The target is a bacterial DUF2442 domain-containing protein.

Target sequence: MVEVNKAKYLGDYVINLSFNNGRSGNVNLEESLFNDKRAAFAVLRDKSEFSKFKVEHSTLVWGDEFELAAEYLFFLAFKDDPELQDQFKAWGYVA

Starting nanobody, numbered sequentially along its chain: EVQLVESGGGLVQAGGSLRLSCVASGIDIRLEEMAWYRQPPGNERDWVATIDKKFKLKADSVKGRFTVSRDNAKNTLYLQMNSLEPEDTATYYCWDDDNGIWGQGTLVTVSS

Co-folded model of the target and the binder:
């Protein structure tokens, strides 16, 4: 089970994440926030609101109401890693 | 055929907890946007919480008290309800947004 251990805001929509498997990487959430039209994502397009994330429930959480899946964050951080593509397919993030 | 079957409702005292289940068939809930709604007696159906592979979201009225989750191996959606109040009394429905399918509902009654 993938878990987020630490998060560091790097500005804009970029967060450095450390995961429980020892990997760390940068996640840029800009595409996620601007290409998904659901209202939950629209609030976070404001960088002042975006920067208010916390690590709770082993993932990124905004307020007490919105959280991203840790597997999704791991996918975004490492989506080009050829060794992980079977995992991402099993999770339903790639075809 | 897509079917959603809710269970776990019942009578509970204020301050208590219940966990509702929604067992899905005919779909893979891992790939779906799923939600919980509730219909209080004599009122319209209100959104409670949504979950998909990217995120979870819940209504302001239940934040801090309710948690949506799923068990992909059991193809089951859950709603954990804590610190229940009489105002939470409603029939709770599971919803598959991608297919437009409702479950049949499970009644939750919270007594004072």
């Amino acid at each position: 089970m993938v878990e987020v251990n630490k998060a560091k805001y790097l500005g804009d929509y970029v967060i450095n994440l450390s995961f429980n498997n020892g990997r760390s990487g940068n996640v840029n959430l800009e595409e996620s926030l601007f290409n998904d039209k659901r209202a939950a994502f629209a609030v976070l397009r404001d960088k002042s609101e975006f920067s208010k994330f916390k690590v709770e429930h082993s993932t990124l959480v905004w307020g007490d109401e919105f959280e991203l899946a840790a597997e999704y964050l791991f996918f975004l951080a490492f989506k080009d890693d050829p060794e992980l593509q079977d995992q991402f397919k099993a999770w339903g993030y790639v075809a | 055929e897509v079917q959603l079957v809710e269970s776990g409702g019942g009578l509970v005292q204020a301050g208590g907890s219940l966990r509702l289940s929604c067992v899905a068939s005919g779909i893979d809930i891992r790939l779906e946007e799923m939600a919980w709604y509730r219909q209080p007696p004599g009122n319209e159906r209100d959104w409670v919480a949504t979950i998909d592979k990217k995120f979870k979201l819940k209504a302001d009225s239940v934040k801090g008290r309710f948690t949506v989750s799923r068990d992909n191996a059991k193809n089951t959606l859950y709603l954990q309800m804590n610190s229940l109040e009489p105002e939470d009394t409603a029939t709770y429905y599971c919803w598959d947004d991608d297919n437009g399918i409702w479950g049949q509902g499970t009644l939750v009654t919270v007594s004072s």

All structures and binding effects described here are computed, and none is measured.

Q: Is K54R+F55D, in the binder's CDR2, harmful or helpful?

A: Very harmful, by prediction. Binder K54 starts with a salt bridge to target D36, a backbone hydrogen bond to A69 and packing against Y72. Binder F55 nestles among the target's R38, F41, F66 and L68. The variant has no reliable pose, so its contacts are unknown, but a charged aspartate plausibly suits that largely hydrophobic pocket poorly. The start remains the working design.

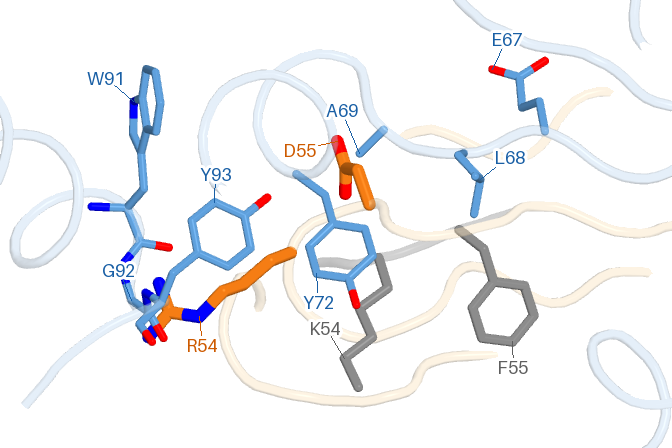
K54R+F55D laid onto the earlier pose near target L68, A69 and Y72, with old side chains gray, new ones orange and target residues blue. These views use one predicted model apiece and draw its polar contacts as dashes; the discussion ignores those that don't recur across predictions.

Q: Compared with the working design, does D52N+F55T improve binding?

A: No, predicted binding declines sharply. In CDR2, neutral N52 gives up the aspartate's salt bridge to target R38. T55 hydrogen-bonds to R38 and still meets the target's F41 and F66, but no longer reaches L68. The lost charge, the smaller side chain or both could be responsible.

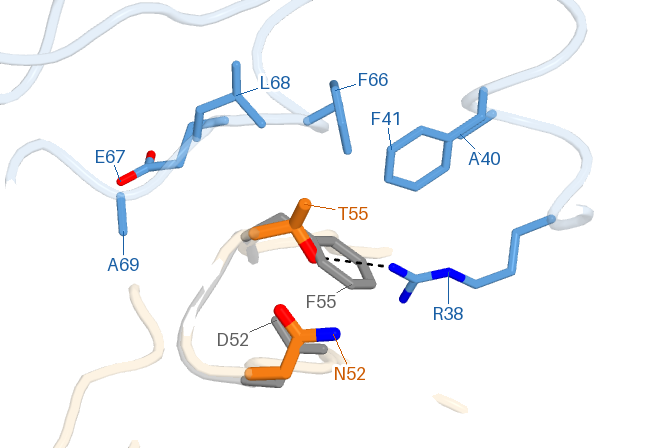
D52N+F55T with target R38, F41, F66 and L68.

Q: How would you characterise the effect of D52E+F55L?

A: Strongly unfavourable: modelled binding suffers. Glutamate keeps the charge that pairs with target R38, and leucine keeps position 55 hydrophobic, yet no dependable pose emerges. Length and shape may matter here as well as chemical class.

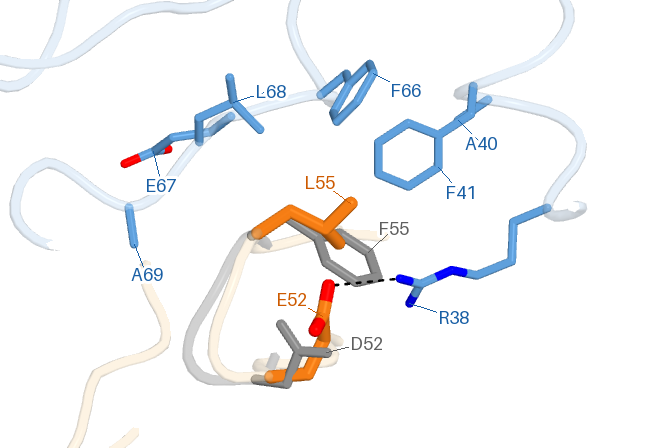
D52E+F55L with target R38, F41, F66 and L68.

Q: Suppose F55W+L57P were present. Would the nanobody be a poorer binder?

A: Yes, it is predicted to be much poorer, and its placement is uncertain. Binder L57 normally rests on target A40 and F66, between K56 and K58, whose backbones hydrogen-bond to the target strand at E67 and E65. Proline could distort that pairing, while tryptophan asks for more room at 55.

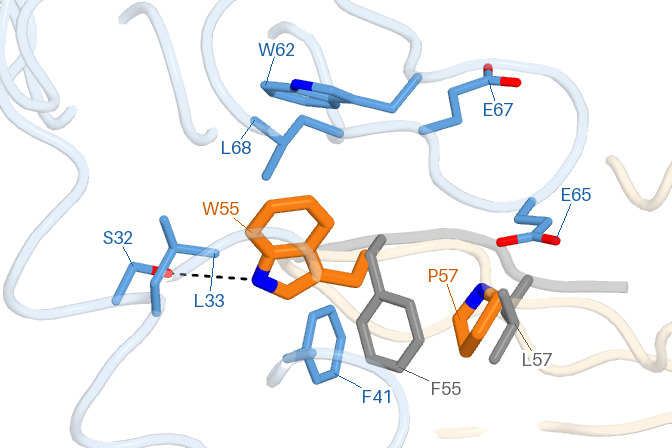
F55W+L57P with target F41, E65, E67 and L68.

Q: Is K54R+L57M harmful or helpful?

A: Helpful, the prediction suggests. R54 keeps its hold on target A69 and Y72, though it loses the D36 salt bridge and still lies near the like-charged R38. M57 packs against target R38 and F66 instead of A40 and F66. Binder K63 gains packing on target E65, while K53 loses a hydrogen bond to G92 and F55 loses touch with R38.

Flexible methionine may fit this surface better, but such mixed changes do not clearly explain the gain. Both swaps enter the working design.

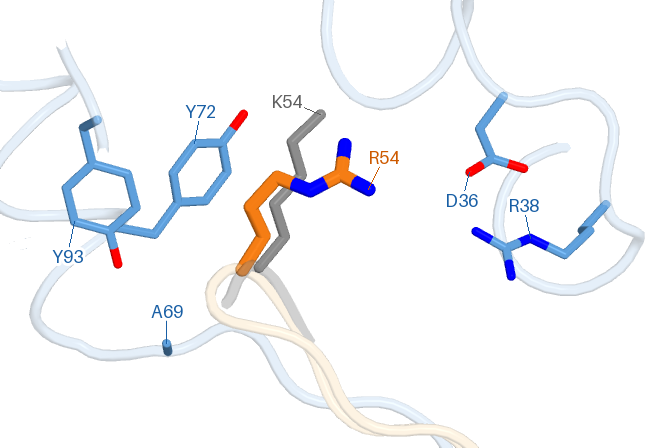
K54R with target D36, R38, A69 and Y72.

Q: Does R30Y+K58L bind better than the working design?

A: Yes, computed binding improves. In CDR1, R30 has no lasting contact at this stage, whereas Y30 lies against target W91 and hydrogen-bonds to its backbone. L58 keeps the lysine's packing and backbone bond with target E65. Tyrosine, offering both a ring and a hydrogen-bonding group, is the likelier contributor, though it is not tested alone. Both swaps are carried forward.

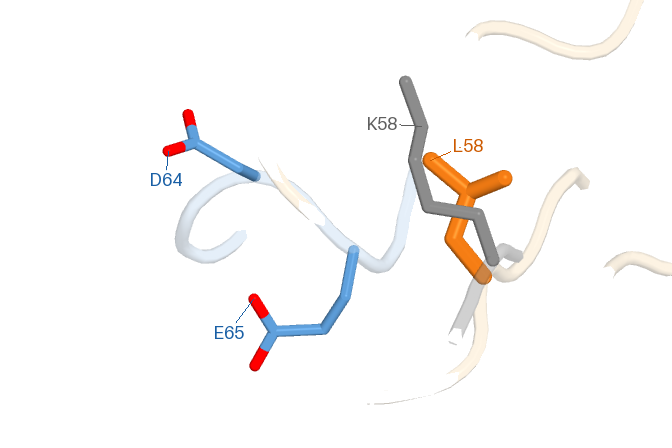
K58L with target D64 and E65.

Q: What effect does E33D+L58K have on binding?

A: A strongly unfavourable one, by prediction. Binder E33, in CDR1, forms a salt bridge with target R38, which the shorter aspartate hardly reaches. K58 gains a salt bridge to target D64, and binder R54 regains one to D36, yet the design still falls behind. This suggests that reaching R38 matters more than adding charge pairs elsewhere, although undoing L58 may also cost something.

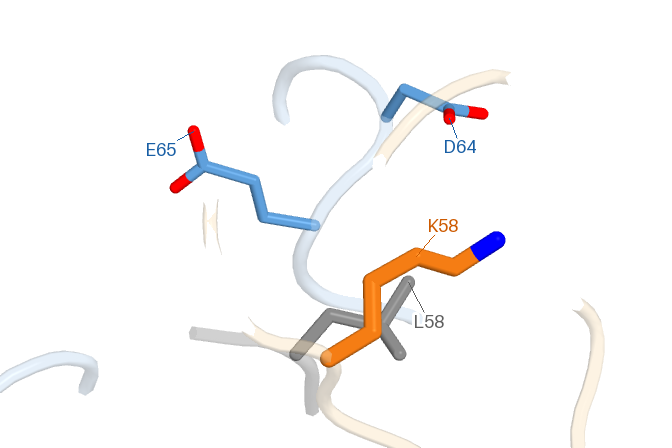
L58K with target D64 and E65.

Q: Suppose we introduce D52N+K53I. Would binding be poorer?

A: No, it is expected to be better. D52 has no stable target contact by now, so N52 sacrifices no salt bridge. I53, like the lysine, packs against target G92 and Y93 and bonds to Y93 through its backbone. Binder F55 also recovers its contact with target R38.

A hydrophobic side chain may suit the Y93 ring better, and shedding an unpaired charge may help, but the two effects cannot be separated. Both swaps join the working design.

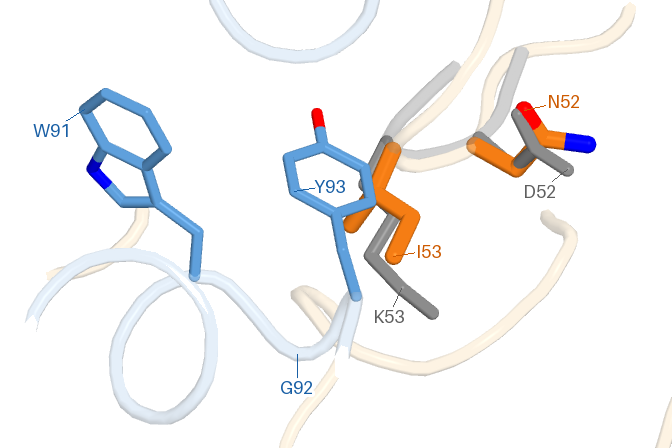
D52N+K53I with target W91, G92 and Y93.

Q: Is E33A+F55W harmful or helpful?

A: Very harmful, apparently, in the model. W55 touches the same target residues as phenylalanine, but A33 cannot form the salt bridge to target R38. That is the most visible loss, though tryptophan may also fit less well.

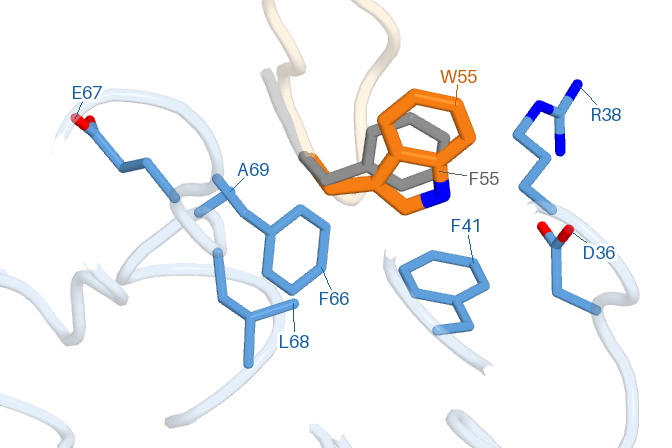
F55W with target R38, F41, F66 and L68.

Q: Against the working design, does R54I+L58Y improve binding?

A: No, predicted binding is on a par. I54 retains the backbone bond to target A69 and the packing on Y72, without placing a positive charge near R38. Y58 meets target E65 just as leucine does. Binder M57 shifts from target R38 to F41, and F55 slips off L68.

Positions 54 and 58 seem tolerant, perhaps because their backbone bonds survive a change of side chain. The working design stays as it is.

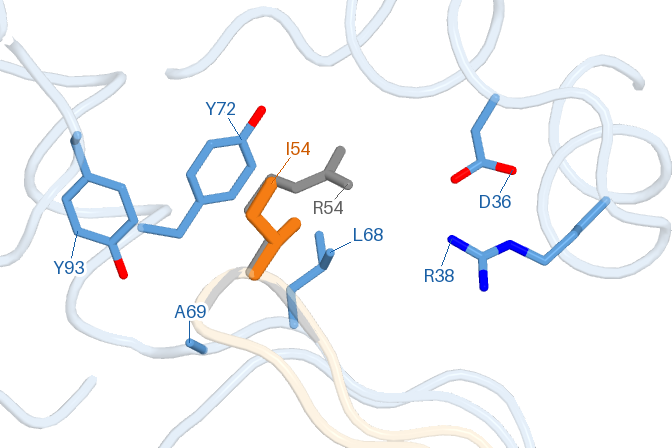
R54I with target R38, A69 and Y72.

Q: How would you describe the effect of Y30L+F55Y?

A: Strongly unfavourable: computed binding suffers. L30 loses the packing and hydrogen bond with target W91 and only grazes A90. Y55 keeps the pocket contacts and adds target A40, but its hydroxyl may be unwelcome in hydrophobic surroundings. Binder I53, M57 and L58 each lose some packing, and salt bridges gained with target D36 and E67 do not rescue the design.

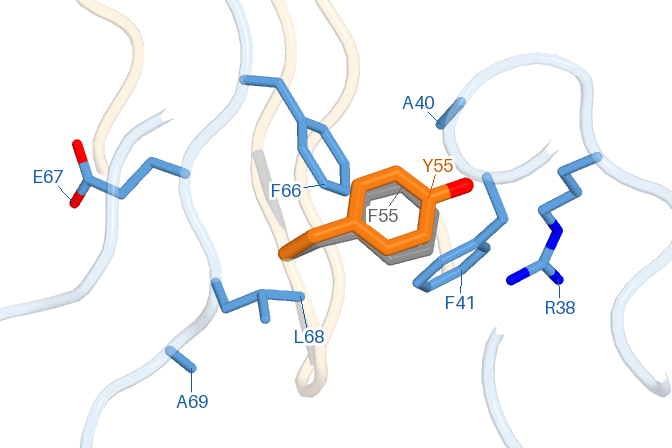
F55Y with target R38, A40, F41, F66 and L68.

Q: With E33Y+F55E present, would the binder be poorer?

A: Yes, far poorer, by prediction. Y33 leans on target R38 but cannot pair with its charge. E55 puts a carboxylate among the target's F41, F66 and L68, close to the negative D36, which probably costs both desolvation and repulsion. Binder D97 picks up a salt bridge to R38, and R54 one to D36, without making up the difference.

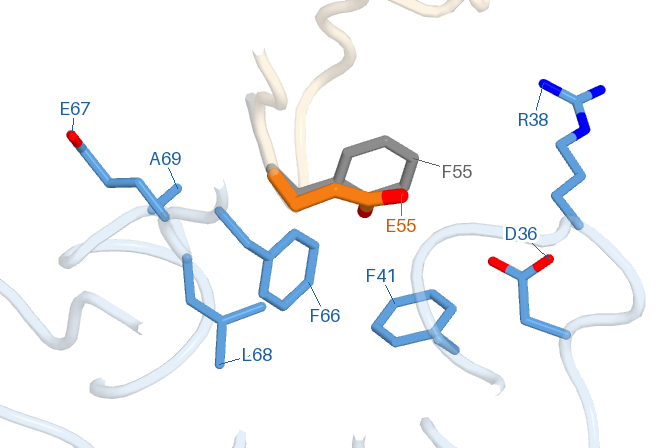
F55E with target D36, F41, F66 and L68.

Q: Is I53S+F55E harmful or helpful?

A: The prediction is very harmful, and no trustworthy pose is found. Serine offers little surface to replace isoleucine against target G92 and Y93, and glutamate again takes the place of the pocket's aromatic ring. Losing hydrophobic packing is a reasonable explanation, though there are no new contacts to confirm it.

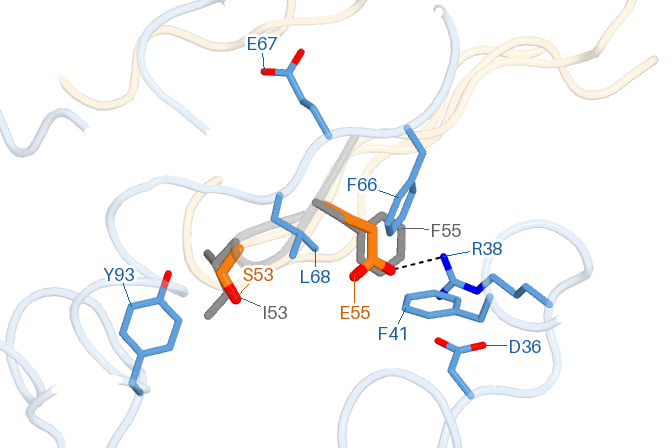
I53S+F55E with target F41, F66, L68 and Y93.

Q: Compared with the working design, does Y30R+F55W bind better?

A: No, modelled binding declines. R30 hydrogen-bonds to the backbone of target A90 but gives up the tyrosine's contacts with W91. W55 keeps the pocket contacts, while binder M57 leaves target R38. The drop is smaller than with E33A+F55W, which suggests that removing E33 costs more than reverting Y30.

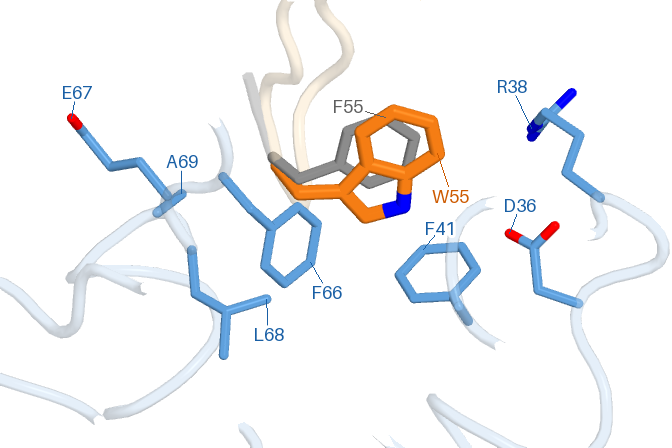
F55W with target R38, F41, F66 and L68.

Q: What does I53T+F55L do to binding?

A: It is strongly unfavourable in the prediction. T53 keeps its contacts with target Y93 but loses G92. L55 reaches target F41 and F66 but neither R38 nor L68. Both side chains are smaller than those they replace, and thinner packing is the likely cost.

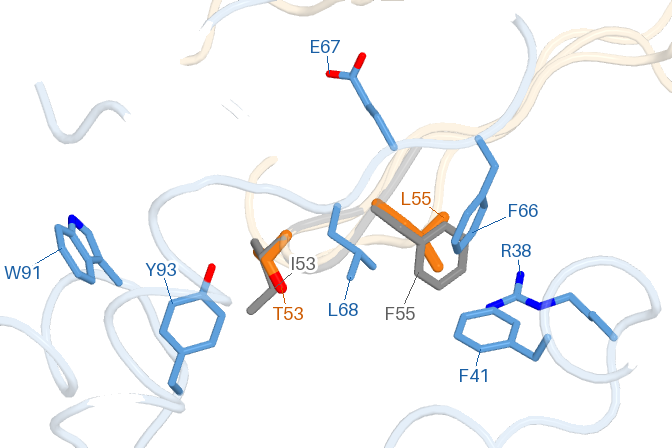
I53T+F55L with target F41, F66, L68 and Y93.

Q: Suppose E33T+F55W were present. Would binding be poorer?

A: Yes, it is predicted to be poorer. T33 only brushes target R38, so that salt bridge goes, while W55 again contacts the whole pocket. Binder D97 forms its own salt bridge to R38. This may soften the loss relative to E33A+F55W, although the same bridge does not save E33Y+F55E.

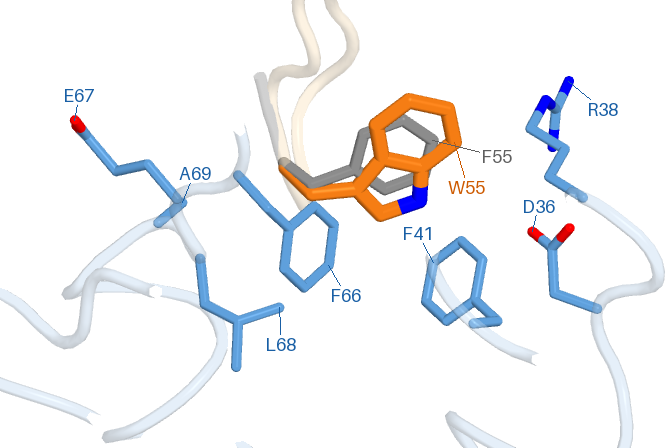
F55W with target R38, F41, F66 and L68.

Q: Is I53W+F55Q harmful or helpful?

A: Very harmful, as modelled, with no pose firm enough to interpret. Tryptophan may be too bulky beside target G92 and Y93, and polar glutamine is an unlikely substitute for a ring among F41, F66 and L68. Either could account for the result.

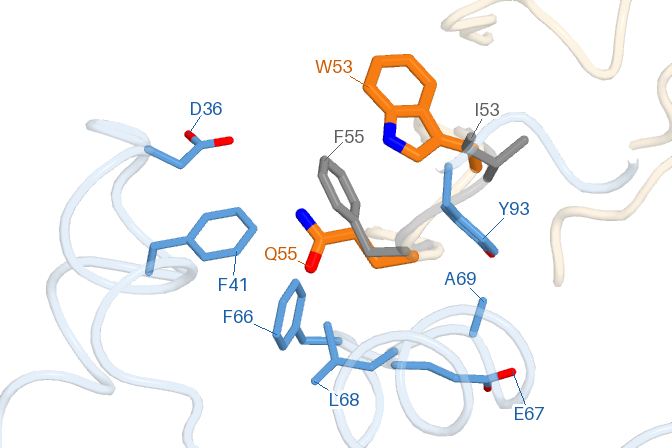
I53W+F55Q laid onto the earlier pose near target F41, F66, L68 and Y93.

Q: Does D97N+D98N improve on the working design?

A: No, predicted binding is about level. These CDR3 positions make no sustained contact with the target as either aspartate or asparagine, so their charge seems to matter little. Binder M57 gains a contact with target F41, to no clear benefit, and the swaps are not kept.

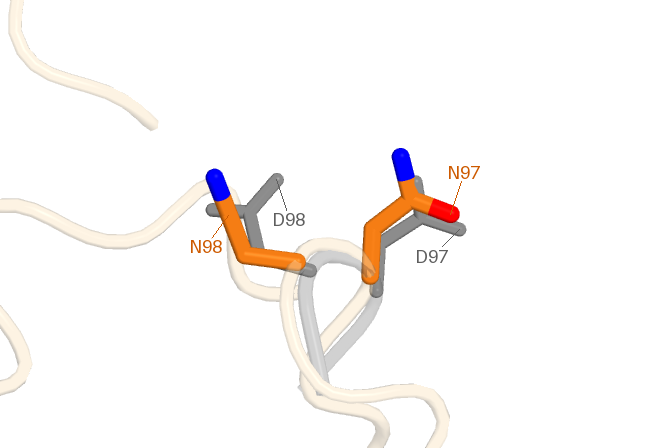
D97N+D98N, with no target residue near enough to be drawn.

The best design overall is therefore the working design, carrying R30Y+D52N+K53I+K54R+L57M+K58L. It is predicted to bind far better than the start, with a confidently modelled interface.

Final sequence: EVQLVESGGGLVQAGGSLRLSCVASGIDIYLEEMAWYRQPPGNERDWVATINIRFKMLADSVKGRFTVSRDNAKNTLYLQMNSLEPEDTATYYCWDDDNGIWGQGTLVTVSS

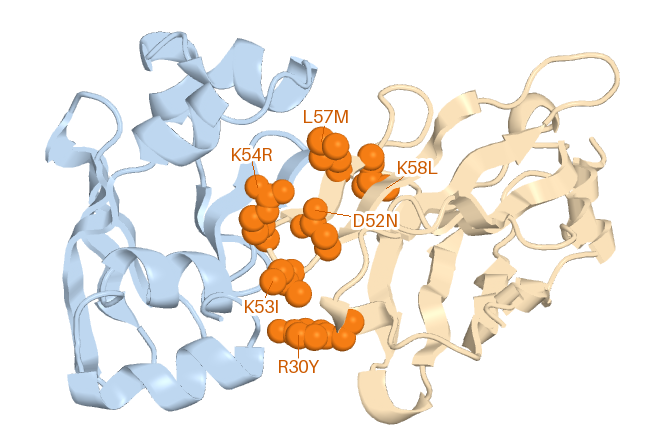
The final complex, with the target pale blue, the binder pale orange and side chains that differ from the start as orange spheres.

What does this target want from a binder? The predictions favor an interface carried by CDR2, with phenylalanine at binder position 55 among target R38, F41, F66 and L68. Every variant that replaces it fares worse, though always alongside another swap. Around it, they favor backbone bonds from binder 54, 56 and 58 to target A69, E67 and E65, with isoleucine at 53 against Y93, neutral asparagine at 52 and methionine at 57 against F66. Positions 54 and 58 can take hydrophobic side chains.

In CDR1, they favor a glutamate at 33, long enough to pair with target R38, and a tyrosine at 30 against W91. Framework K63 adds a salt bridge to target E65. On this evidence, avoid charged, polar, smaller or bulkier residues at 55, proline at 57, and shortening or neutralising E33, and do not count on extra salt bridges elsewhere to repay those losses.